# A nanobody against a Kaistiaceae proteophosphoglycan

A strand leucine, offering both a greasy side chain and a backbone available for hydrogen bonding, sat at the heart of this site on a proteophosphoglycan from Kaistiaceae. The binder was a 125-residue nanobody, numbered sequentially rather than by an antibody scheme. Every structure and binding effect described here was computed, not measured.

Target sequence: MAVSALDALAARAAAASGPLPVERWDPACRGAIDIAIDRAGVWWHEGRPIRREGLVRLFSRILRREPDGGYALVTPLERLSIRVANVPLLAVDMAAEGEGADERLVFLTNVGELVAAGPDRPLRFTVEPGRGDLVPYLTVRPGIEARLERALVMPLVERGQVEGGLFGVRSAGVFFAIGAAP

Starting nanobody: QVQLQESGGGLVQAGGSLRLSCAASGGTGRILAMGWFRQAPGKEREFVAASLKSGGFKYYADSVRGRFTISRDNAKNTVYLEMNSLKPEDTAVYYCAALRRVDYPLDDEDGYAFWGQGTQVTVSS

In silico complex, binder last:
């Protein structure tokens, strides 16, 4: 094959980084591409990992959550469904910025995005069945979440505080409850 | 106002190594990330490497991953780029940059508010 499906999609994704946001596109052409994002955040095409991180970053910019709960890579010309095992992104690092009421928690995703947790990009917390491990999720953009890697959980919890009988973390003026206070 | 000063550029043979430094001064407490970009003659400036100021995760362009290492020295408020296995294609002016804004990817130069003057790296064959 002279031009791979990945190369063709990469060209369209690069062109799609123009002024219009992905969520507003309504392309007539709908299909699928054999791309999967596994629970470890690895992107696969036709059963092989996509090892080029630049390509993964490019595709992550056109990723959209669809009304049926699935995920697609979207350009102005087409919508290609993909498979996502859990959530499409990971948070791989964290920093606090600011002080007092202005403090915000900033997360780095595995695709290079910096996201401050706050009213438009909330944290949510789940408890994994069995061991009961806390699993935090961050909204990166509408419909697209990053799961916090395990190494970030303890540093996050250590920043926690009790407000109104709930234990949680505060960022950008918002308290994100984890659970009942002890 | 944040000021960035690069050093450590020079001439090196292919296969060699070089370490760039970038000293930051001024109101550095508001910096979220520091990174390196480069511009070869006649080319657009391109991303090389970046990390949060905390130094946890290090983010690299595909063309340099495994050969370049970004690191920092908190005592000197300095970020480094250690460049190994250098190729003639790495010849460029290397710029240090500092990012204060969220909602930009680390590889998007539009997110970087402060830039150094640049340091020349030349890799001879």

Initially, the binder's CDR2 and CDR3 met around that leucine, the target's Leu114, while its framework reached the target's helical Glu53 and Arg57.

## Step 1: Position 105

With aspartate in place of CDR3's Pro105, we'd expect weaker binding than the starting design's. Proline had only grazed the target's Gly112 and Glu113. Aspartate could not be placed reliably, so repulsion from Glu113 is only a guess.

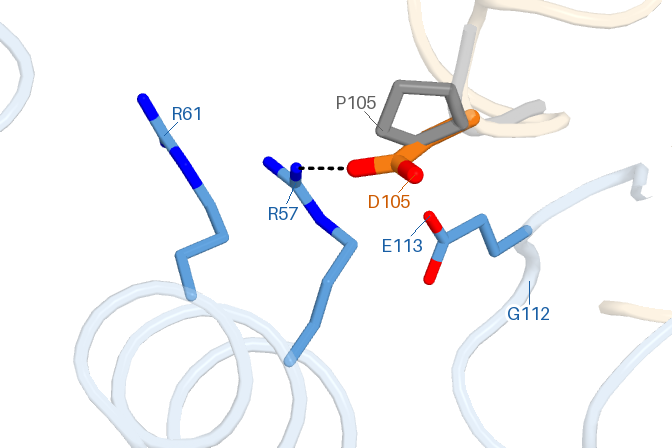
Aspartate (orange) replaces Pro105 (gray) near the target's Arg57, Arg61, Gly112 and Glu113 (blue). Dashes in these pictures mark polar contacts in a single prediction; the discussion ignores those that don't recur across predictions.

## Step 2: Position 59

Think of serine in place of CDR2's Tyr59 as a large predicted downgrade. Tyrosine had rested on the target's Arg57, Val111 and Gly112, hydrogen-bonding to Arg57 and the Val111 backbone. Serine's pose was uncertain, but it was probably too short to bridge helix and loop.

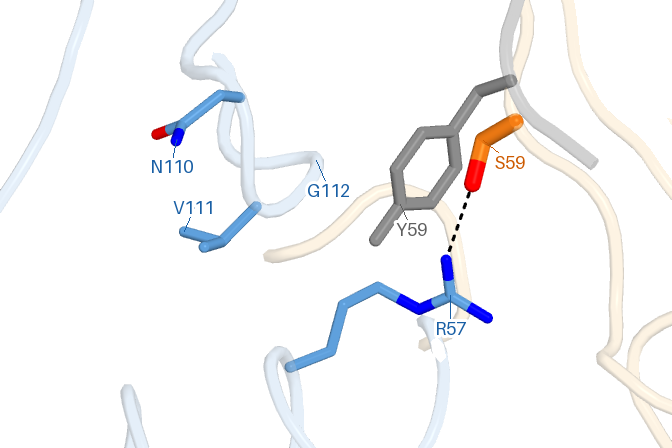
Serine replaces Tyr59 near the target's Arg57, Val111 and Gly112.

## Step 3: Position 52

For methionine in place of CDR2's Leu52, the computed verdict was favorable. Methionine kept the contacts with the target's Asp93, Leu108 and Leu114 and exchanged Met94 for Ala95, while the binder's Leu32 reached the target's Val106. A flexible chain may fit these strands better. This became the running best.

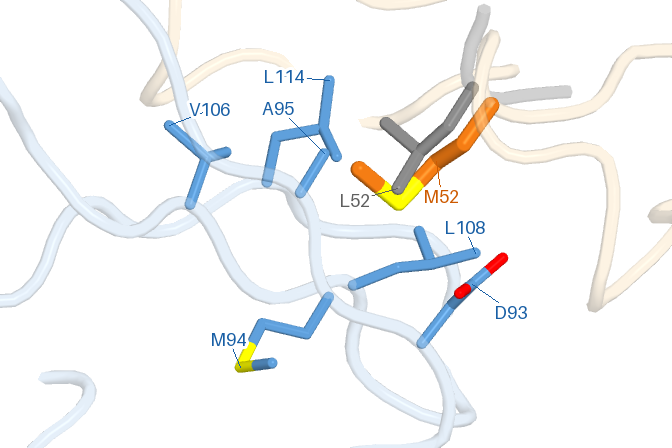
Methionine replaces Leu52 among the target's Asp93, Ala95, Leu108 and Leu114.

## Step 4: Position 103

Were the binder to take asparagine in place of CDR3's Asp103, the predicted result would be a loss of binding. The backbone bond to the target's Leu114 survived, but the salt bridge to its Arg121 became simple packing. The binder's Gly56 also lost its bond to the target's Asp93, and CDR3 gained contacts, so charge need not be the explanation.

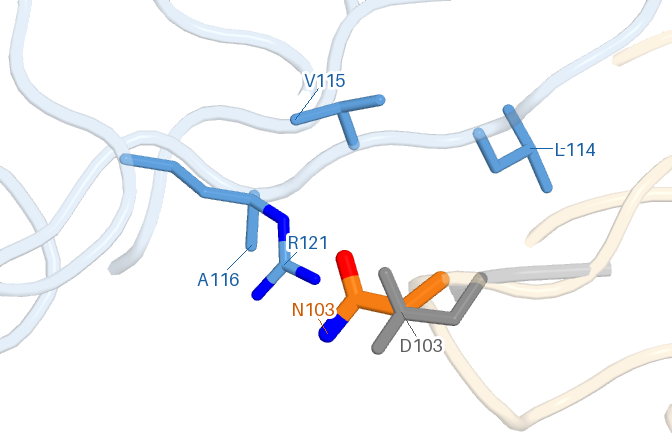
Asparagine replaces Asp103 near the target's Leu114 and Arg121.

## Step 5: Position 104

If I had to sum up valine in place of CDR3's Tyr104, the prediction would be "better". Tyrosine had only brushed the target's Gly112 to Leu114, whereas valine paired backbone to backbone with Leu114. Tyrosine had managed that bond in step 4, so valine's β-strand preference may simply have steadied it. Valine was carried forward.

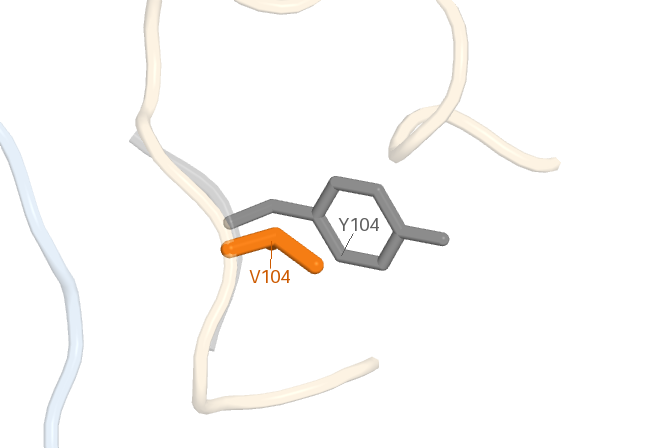
Valine replaces Tyr104, with no target residue near enough to draw.

## Step 6: Positions 57, 59 and 105

Methionine in place of Phe57, aspartate in place of Tyr59 and lysine in place of Pro105 together severely compromised predicted affinity. Methionine preserved phenylalanine's contacts, and lysine hydrogen-bonded to the target's Ser60 and Arg57 backbone. Aspartate formed a salt bridge with Arg57 but gave up tyrosine's packing. Step 2 makes that loss the likeliest culprit, though it was not isolated here.

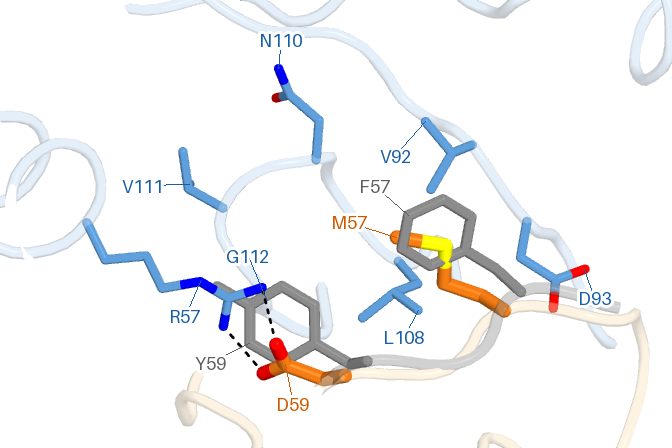
Methionine and aspartate replace Phe57 and Tyr59 near the target's Arg57, Asp93, Leu108 and Val111.

## Step 7: Position 104

With lysine in place of Val104, we'd expect weaker binding than the running best's. The binder's residues 103 and 104 both lost their backbone bonds to the target's Leu114, and its Val102 left the target's Ala116. Lysine apparently supported the strand pairing less well.

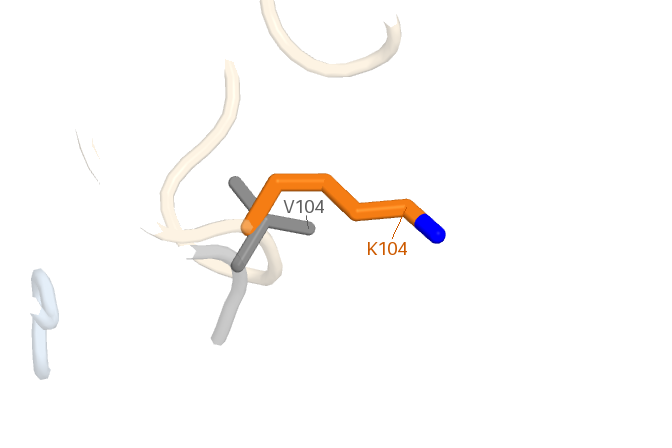
Lysine replaces Val104, with no target residue within drawing range.

## Step 8: Positions 32, 54 and 103

Think of lysine in place of Leu32, tryptophan in place of Ser54 and serine in place of Asp103 as a combined downgrade in predicted binding. Lysine paired with the target's Glu97 but approached its positive Arg104. Tryptophan lay against the target's Ala95 and Leu114, and the new serine hydrogen-bonded to its Arg121. The binder's residues 54, 56 and 57 all lost hydrogen bonds to the target's Asp93, a plausible cost that cannot be assigned to one mutation.

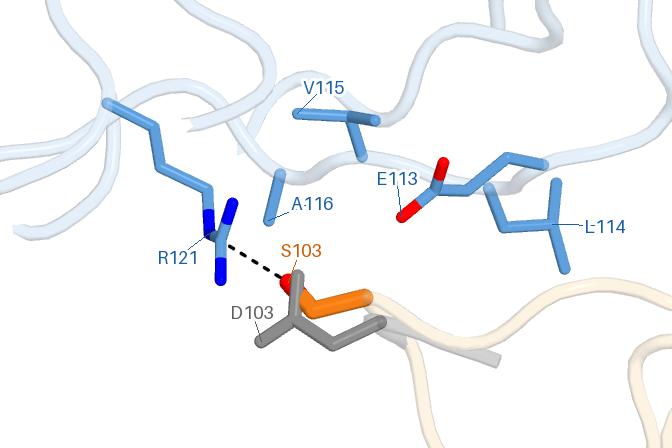
Serine replaces Asp103 near the target's Glu113, Leu114 and Arg121.

## Step 9: Position 105

Looking at tyrosine in place of Pro105, the modelled verdict was favorable. Where proline had made glancing contact, the ring settled against the target's Arg61, Val111, Gly112 and Glu113. It probably filled underused space between helix and strand, and it joined the running best.

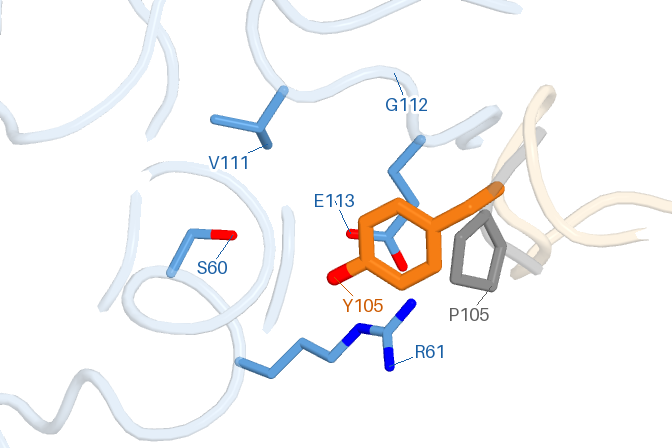
Tyrosine replaces Pro105 beside the target's Arg61, Val111, Gly112 and Glu113.

## Step 10: Position 103

Were threonine put in place of Asp103, predicted binding would be essentially unchanged. It kept the backbone bond to the target's Leu114 and shed both the Arg121 salt bridge and an unfavorable approach to Glu113. Those effects may have cancelled; evidently the bridge was dispensable here. Aspartate stayed.

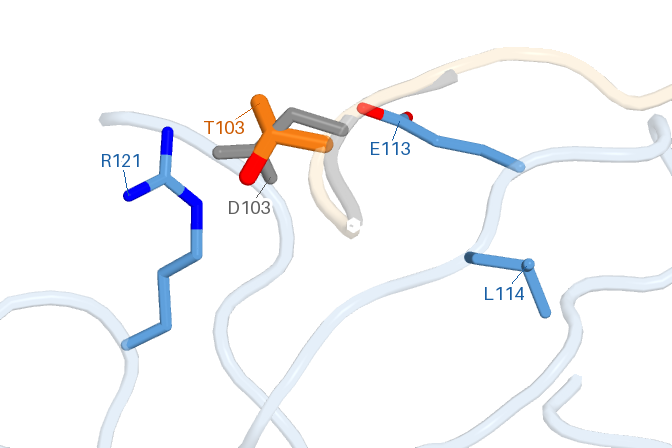
Threonine replaces Asp103 near the target's Glu113, Leu114 and Arg121.

## Step 11: Positions 54, 56 and 107

Arginine in place of Ser54, asparagine in place of Gly56 and threonine in place of Asp107 earned, in a word, a predicted "better". Arginine gave up serine's bond to the target's Asp93 and made little contact, while asparagine retained glycine's backbone bond there. Threonine traded a salt bridge with the target's Arg57 for packing against it and a hydrogen bond to Arg61. The binder's Asp108 also paired with Arg61, and its Tyr59 reached the target's Asn110. All three mutations were carried forward, their individual shares unknown.

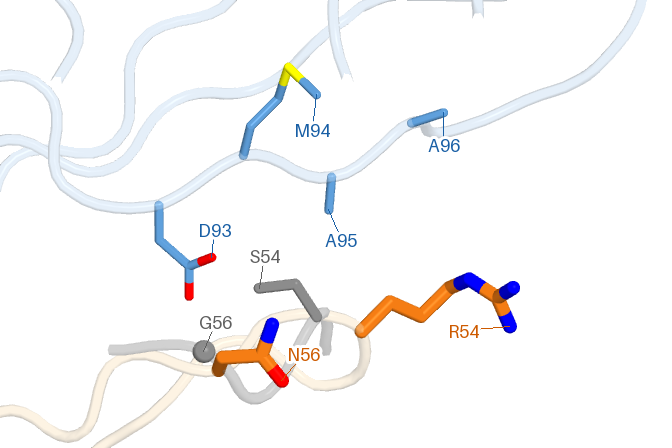
Arginine and asparagine replace Ser54 and Gly56 near the target's Asp93 to Ala96.

## Step 12: Positions 33, 99 and 104

Tryptophan in place of Ala33, with tyrosines in place of Leu99 and Val104, sharply reduced predicted affinity. Tryptophan reached the target's Leu108 and Leu114, Tyr99 found no stable partner, and Tyr104 kept the backbone bond. The binder's Tyr59 lost the target's Asn110. These contacts hardly explain so large a drop, though three bulky rings may have crowded the loops.

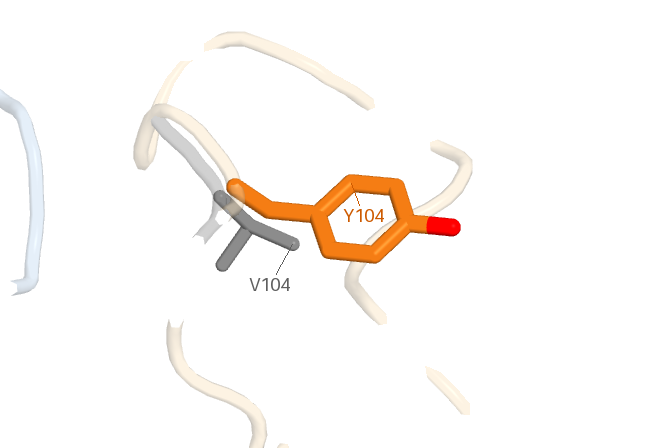
Tyrosine replaces Val104, with no target residue close enough to show.

## Step 13: Positions 30, 56 and 100

With lysine in place of Arg30, arginine in place of Asn56 and valine in place of Arg100, we'd expect binding on par with the running best's. Binder positions 30 and 100 lost only marginal contacts around the target's Glu97, and residue 56 still held the target's Asp93 through its backbone. None was kept.

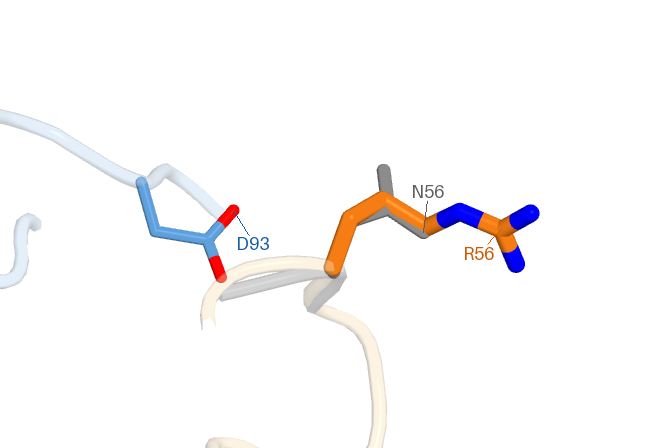
Arginine replaces Asn56 beside the target's Asp93.

## Step 14: Position 57

Think of isoleucine in place of CDR2's Phe57 as neutral for predicted binding. It covered the same target residues, Val92, Asp93 and Leu108, and kept the backbone bond to Asp93, suggesting that an aromatic ring was unnecessary. Phenylalanine remained.

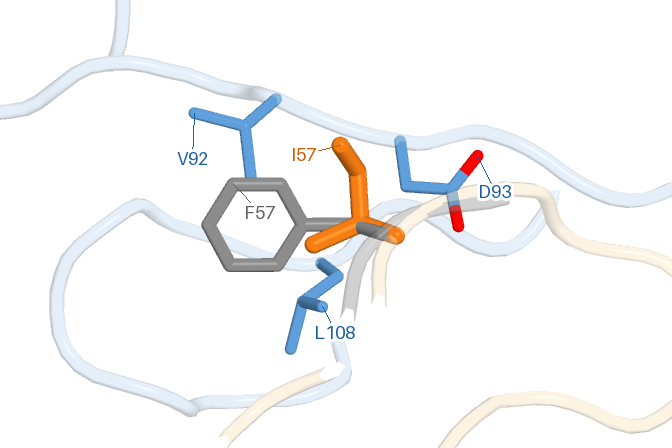
Isoleucine replaces Phe57 against the target's Val92, Asp93 and Leu108.

## Step 15: Position 102

For proline in place of CDR3's Val102, the computed verdict was neutral too. Both nestled against the target's Arg104, Val106 and Ala116, which seemed content with either compact hydrophobe. Valine was retained.

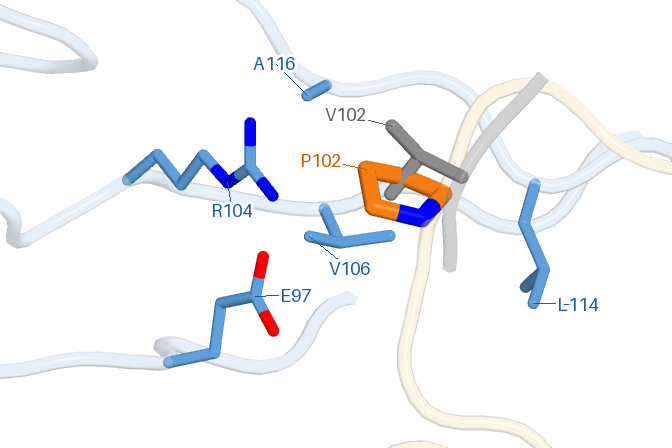
Proline replaces Val102 near the target's Arg104, Val106 and Ala116.

## The overall best

The step 11 design finished on top, with a confidently modelled interface and far better predicted binding than the start. It carried Met52, Arg54, Asn56, Val104, Tyr105 and Thr107.

Final nanobody: QVQLQESGGGLVQAGGSLRLSCAASGGTGRILAMGWFRQAPGKEREFVAASMKRGNFKYYADSVRGRFTISRDNAKNTVYLEMNSLKPEDTAVYYCAALRRVDVYLTDEDGYAFWGQGTQVTVSS

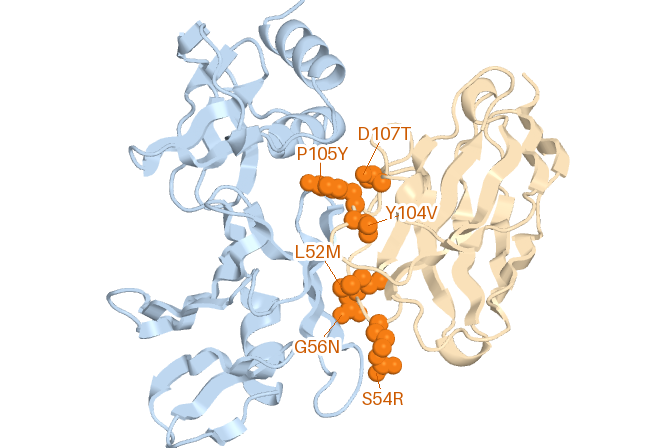
The final complex shows the target in pale blue, the binder in pale orange and the changed side chains as orange spheres.

## What this target wants

The predictions favor hydrophobic cover for the target's Leu108 and Leu114, supplied by methionine at binder position 52, phenylalanine or isoleucine at 57 and leucine at 106, with valine or proline alongside at 102. They also favor backbone bonds to the target's Asp93 from CDR2 and to its Leu114 from CDR3, with valine preferred at binder position 104.

Tyrosines at binder positions 59 and 105 suited the target's loop around Val111 and its neighboring Arg57 and Arg61. The binder's Thr107 and Asp108 gave Arg61 polar partners, and its framework Asp62 and Arg65 engaged the target's Glu53, although these were never tested singly.

The models argue against short polar residues at binder position 59, asparagine at 103, lysine at 104 and aspartate at 105. A new salt bridge was no guarantee of better predicted binding when packing or backbone bonds were lost with it.